# Mutating a minibinder against a defensin-like protein

The target is a defensin-like protein from *Kalanchoe fedtschenkoi*: MSYARKMCTLGIGVCGDNCNSLCKQQNPESEGYCNTDTQIPLCFCVYPCGPPDPPPTCRGGTGACDACGDPCCNERCARSYPGGTGACELVYSGVSGCYCYYPC

The starting design is a 74-residue minibinder: SSYYENLSPEQIKAVAKAYAGNPKAFREMIKEVGKKNPELAQEVLIEYLIGTPLMIEDAEELIELLKEIDKKLS

Predicted complex (target, then binder):
Amino acid sequence: MSYARKMCTLGIGVCGDNCNSLCKQQNPESEGYCNTDTQIPLCFCVYPCGPPDPPPTCRGGTGACDACGDPCCNERCARSYPGGTGACELVYSGVSGCYCYYPC
Amino acid sequence: SSYYENLSPEQIKAVAKAYAGNPKAFREMIKEVGKKNPELAQEVLIEYLIGTPLMIEDAEELIELLKEIDKKLS
């Protein structure tokens, strides 16, 4: 699964040996690329321009749920993992496990 | 489509600024300008590419057009 952000370009002039350096000076998230396929070579700064992709999410079990259910599972997961959330999910008939979802 | 063929270079450059948010329409305008004045089309397209933030897909399409214009001029 690709987590790529939308990418944008900004041309900054005729390309020289310093294209990438100039791009990073203007925008540290950018990479400079010299397009030489045209009569006049152009320096393009390529940078992410949309919201970042969400971080990937991992899942892990933390044992059985208690009578408190989802709220207690969610609190357990938040304590266990930065940014974590949790919910009770049926494992067997009448038995639920607390499963955590967290940025990884 | 014939609208652009009677505009001066200064008028074309001014019109091109109005396309900063619409690179697909800009590309079609440059194609029309390039039919009669490929030197002007090249100049205006380069000016647009310098300083206009573009989605990478739109920039790639404009670079391909610039290559086509270069062939007419070489």

The site includes the target's strand from M7 to G13, further strand residues such as N35, L42 and F44, and loop residues K6, D37 to I40, and C49. Every structure and binding effect described here, however plausible, is computed rather than measured.

Each mutant is made from, and compared with, the best design so far, called the working design. At first this is the starting design, which has no reliable modelled position on the target.

## M55Y/E60K

Would ordering M55Y/E60K give you a better binder than you have now?

Yes, a better one is predicted, and it becomes the working design. The binder now settles into a defined position, with Y55, in a loop, lying against the target's K6, C8 and C49. K60, in binder helix 4, makes no lasting contact. An aromatic ring plausibly suits those cysteines and the lysine's hydrocarbon stem, but the mutations arrive together, so neither can take sole credit.

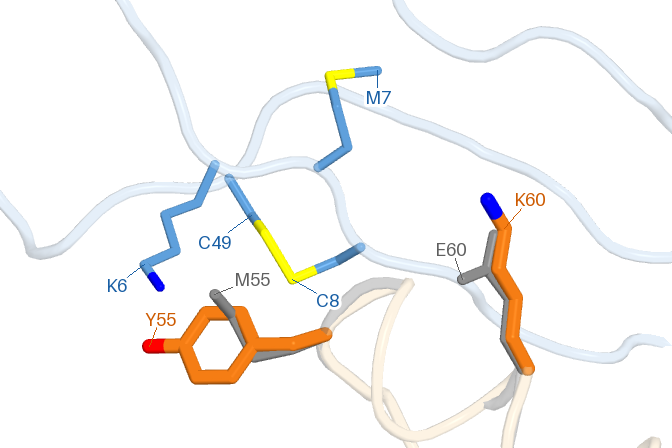
M55Y/E60K near target K6, M7, C8 and C49, with old side chains gray, new ones orange and target residues blue. Only one of the repeated predictions is pictured each time, with dashes for its possible hydrogen bonds; some don't hold up in repeat predictions, and the text doesn't count them.

## I56K

Does I56K make the binder less effective?

Yes, it is predicted to bind less effectively. I56, in helix 4, rests against target M7 and T9 and forms a backbone hydrogen bond with M7. With lysine, the binder can no longer be placed reliably, suggesting that a charge is unwelcome in this largely nonpolar contact.

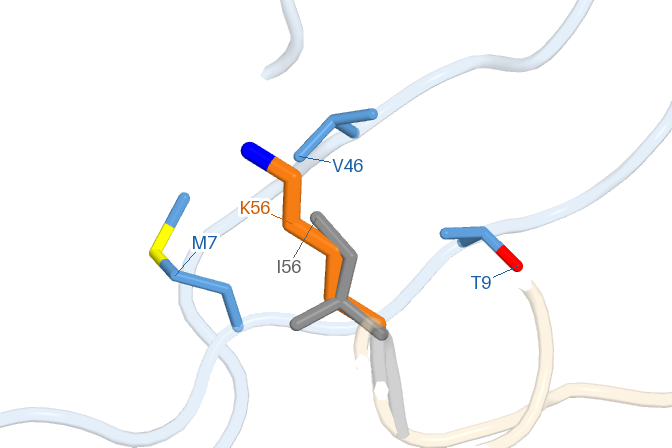
I56K with target M7, T9 and V46.

## G51W

Does G51W sacrifice binding strength?

Yes, a great deal of predicted strength is lost. The binder's loop residue G51 hydrogen-bonds to target G11, backbone to backbone, whereas the mutant has no dependable placement. So close an approach probably leaves little room for a side chain, especially a bulky one.

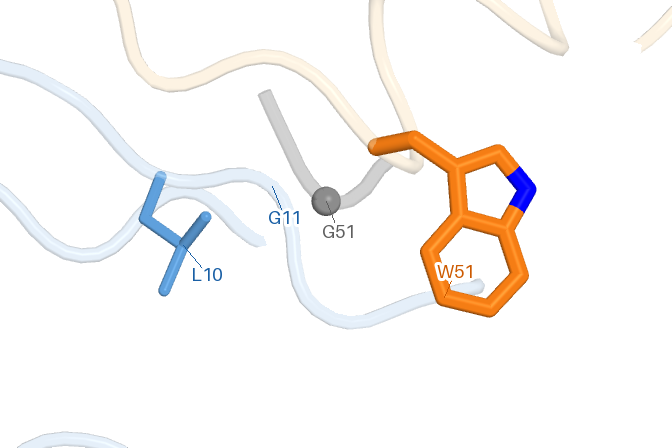
G51W with target L10 and G11.

## A59T

Imagine a binder that differs from the working design only by A59T. How would its affinity compare?

Its predicted affinity is much higher, and A59T is carried forward. A59, in helix 4, touches target T9. Threonine keeps that contact, adds a hydrogen bond to T9 and reaches target F44. Carrying both a hydroxyl and a methyl group, it seems well matched to a spot where polar and aromatic surfaces meet.

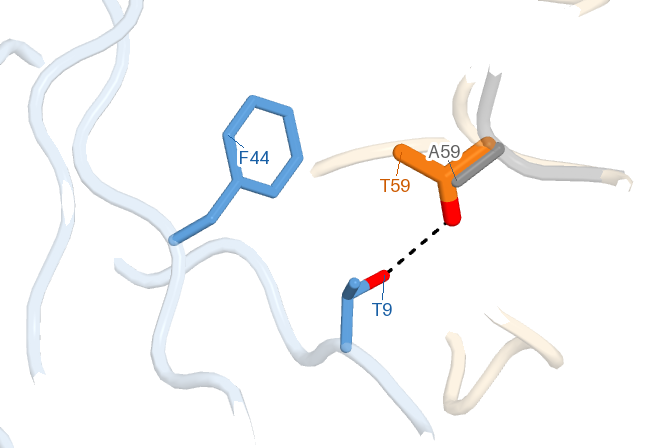
A59T with target T9 and F44.

## G51E

What does G51E do to affinity for the target?

It lowers the predicted affinity. The backbone bond to target G11 disappears, the glutamate only grazes target L10, and the binder's I50 loses contact with target I12. Since tryptophan also does harm here, the loop probably depends on glycine's small size or backbone freedom.

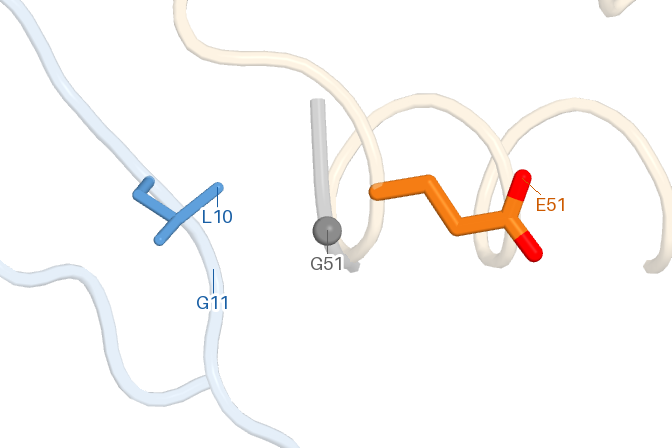
G51E with target L10 and G11.

## L7F

For L7F, in which direction does binding move, if at all?

Downward: modelled binding deteriorates. Neither leucine nor phenylalanine at this binder loop position stays in touch with the target, so the contacts do not explain the loss.

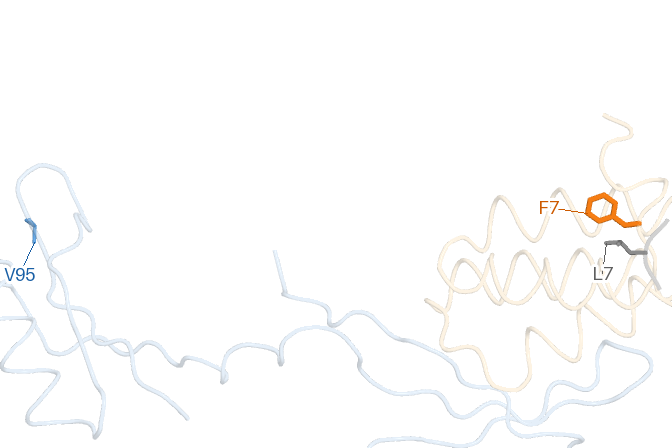
L7F with target V95.

## Q42D

Would choosing Q42D give you a better binder?

No, a far worse one is predicted. Q42, in binder helix 3, hydrogen-bonds to target Q39, while aspartate makes no persistent contact. It is shorter and lacks glutamine's hydrogen-bond donor, and either difference could break the link.

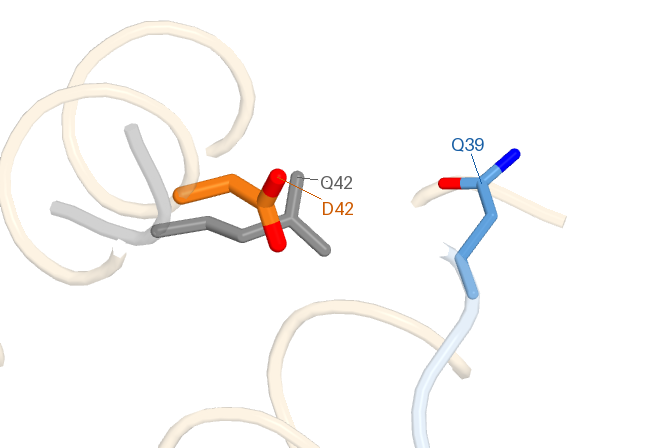
Q42D with target Q39.

## L54F

Does L54F render the binder less effective?

Yes, weaker binding is expected. This loop position keeps its backbone hydrogen bond with target T9, but the binder's neighboring P53 comes away from target L10. The larger ring may shift the loop.

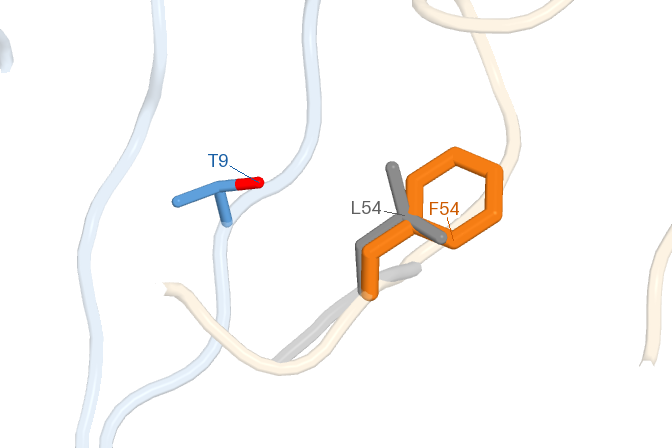
L54F with target T9.

## D70A

Does D70A give up binding strength?

Yes, computed strength falls sharply. D70, in helix 4, lies against target Q39 and hydrogen-bonds to its backbone, whereas alanine hardly reaches it. The binder also loses Q42's hydrogen bond to target Q39, I46's packing against target I40 and K67's salt bridge to target D37. The aspartate appears to secure this whole target loop against the binder.

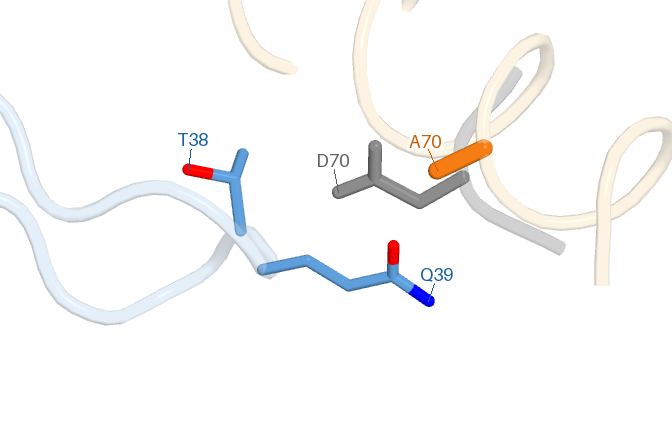
D70A with target T38 and Q39.

## A20S/L66K

Suppose the working design changes only by A20S/L66K. How would its affinity compare?

It is predicted to be much lower. Binder loop position 20 has no stable contact before or after. In helix 4, L66 rests on target T38, while K66 instead bonds to the backbone of target I40 and touches target L42. Binder L49 also gains contact with L42, but binder K67 loses its packing and salt bridge with target D37. That loss may outweigh the gains, although A20S could share the blame.

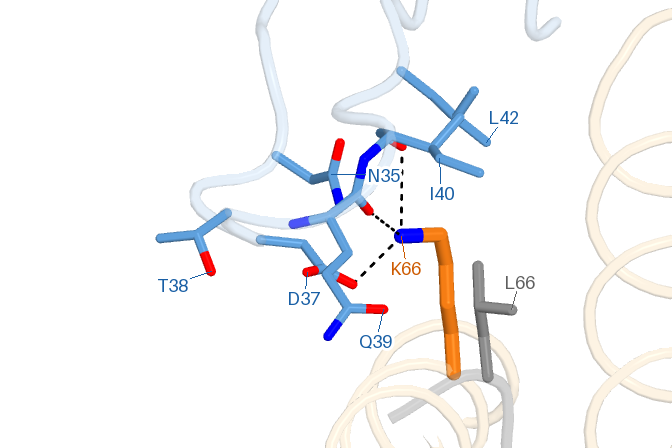
L66K with target N35, D37, T38, Q39, I40 and L42.

## L54G

What effect does L54G have on affinity?

It greatly lowers the modelled affinity. The loop's backbone bond to target T9 survives, so the contacts leave the drop unexplained. Leucine may support a loop shape that glycine loosens and phenylalanine distorts.

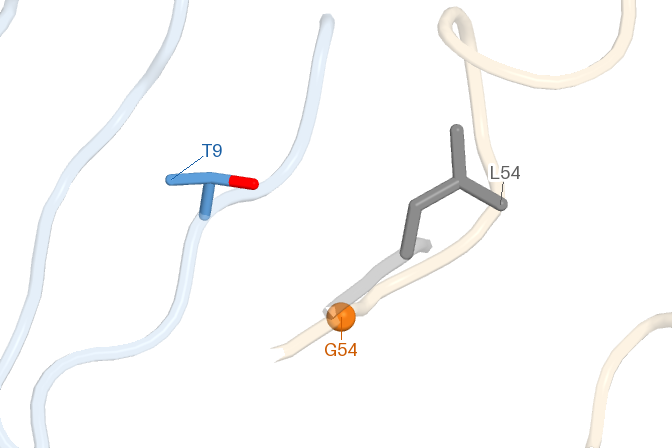
L54G with target T9.

## I50K/Y55E

Which way, if any, does I50K/Y55E shift binding?

Steeply downward, by prediction. In the binder's loop, I50 covers target G11, I12 and G13, but lysine retains only G13. E55 forms a salt bridge with target K6 while giving up the tyrosine's contacts with target C8 and C49. Binder G51 also loses its backbone bond to G11. A charge pair seems a poor substitute for broad packing, though the effects of these mutations cannot be separated.

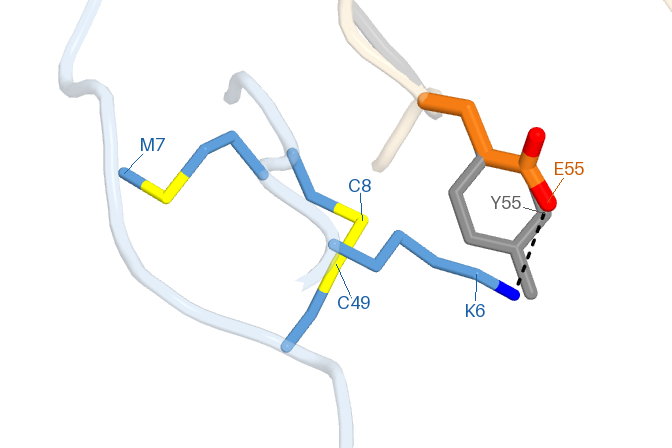
Y55E with target K6, M7, C8 and C49.

## A18K

Would ordering A18K get you a better binder than the working design?

Yes, a better one is predicted, and A18K is carried forward. Neither residue at this helix 1 position holds a contact with the target. Elsewhere, binder L49 now meets target L42, so the benefit may be indirect, but its cause is unclear.

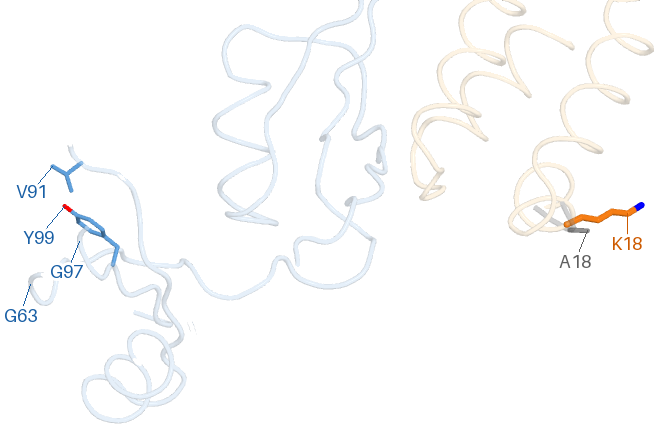
A18K with target G63, V91, G97 and Y99.

## Y3F

Does Y3F leave the binder less effective?

No, it is expected to bind about equally well, and the working design is unchanged. Neither ring at this binder loop position engages the target consistently, which fits the hydroxyl being dispensable.

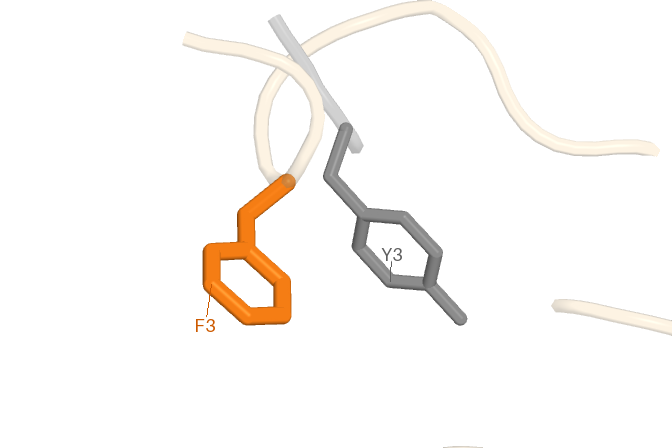
Y3F, with no target residue near enough to draw.

## K13R

Does K13R cost any binding strength?

No, predicted strength is roughly preserved, and the working design keeps K13. The swap conserves a positive charge in helix 1, with no lasting target contact either way. Binder L49 loses its contact with target L42, which casts doubt on that contact as the reason A18K helps.

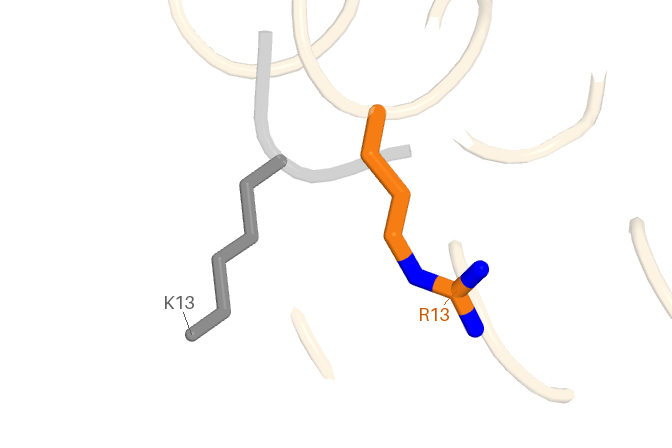
K13R, with no target residue near enough to draw.

## Y3F/E5Q

Picture the working design with only Y3F/E5Q added. How would its affinity compare?

Predicted affinity is comparable, and the pair is not adopted. Both binder loop positions lack stable target contacts before and after, so removing a hydroxyl and a negative charge here seems to matter little.

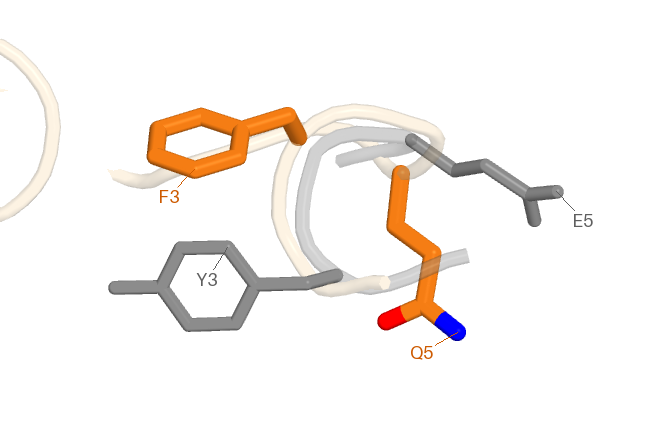
Y3F/E5Q, with no target residue near enough to draw.

## What this target wants from a binder

The best design carries A18K/M55Y/A59T/E60K and is predicted to bind far better than the start, through a confidently modelled interface: SSYYENLSPEQIKAVAKKYAGNPKAFREMIKEVGKKNPELAQEVLIEYLIGTPLYIEDTKELIELLKEIDKKLS

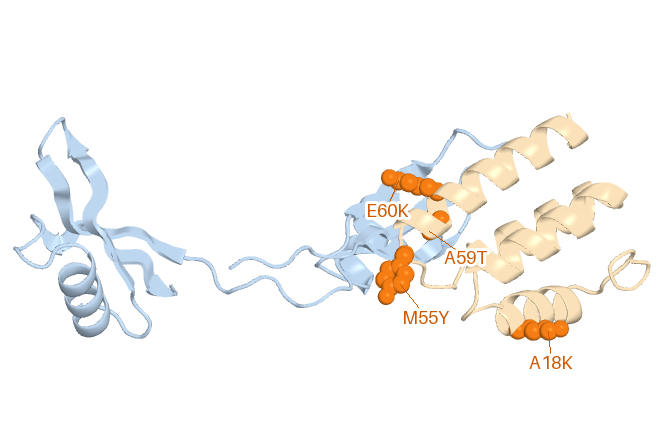
The final complex, with the target pale blue, the binder pale orange and side chains that differ from the start as orange spheres.

The predictions favor a binder whose backbone pairs with the target's strand: L49 and G51 with target G11, L54 with target T9, and I56 with target M7. They favor glycine at 51, leucine at 54, and nonpolar or aromatic packing from I50, Y55 and I56, although positions 50 and 55 are never varied alone. At 59 they prefer threonine, which both bonds to target T9 and meets target F44.

At the target's D37 to I40 loop, they favor polar partners with enough reach: Q42 and D70 for target Q39, and apparently a positive K67 for target D37. The binder's nonpolar I46, I63 and L66 pack alongside.

They disfavor bulk or charge at binder position 51, lysine at 56, glycine or phenylalanine at 54, shorter side chains at 42 and 70, and, for unclear reasons, phenylalanine at 7. A new hydrogen bond or salt bridge is no promise of better predicted binding when existing contacts are lost with it.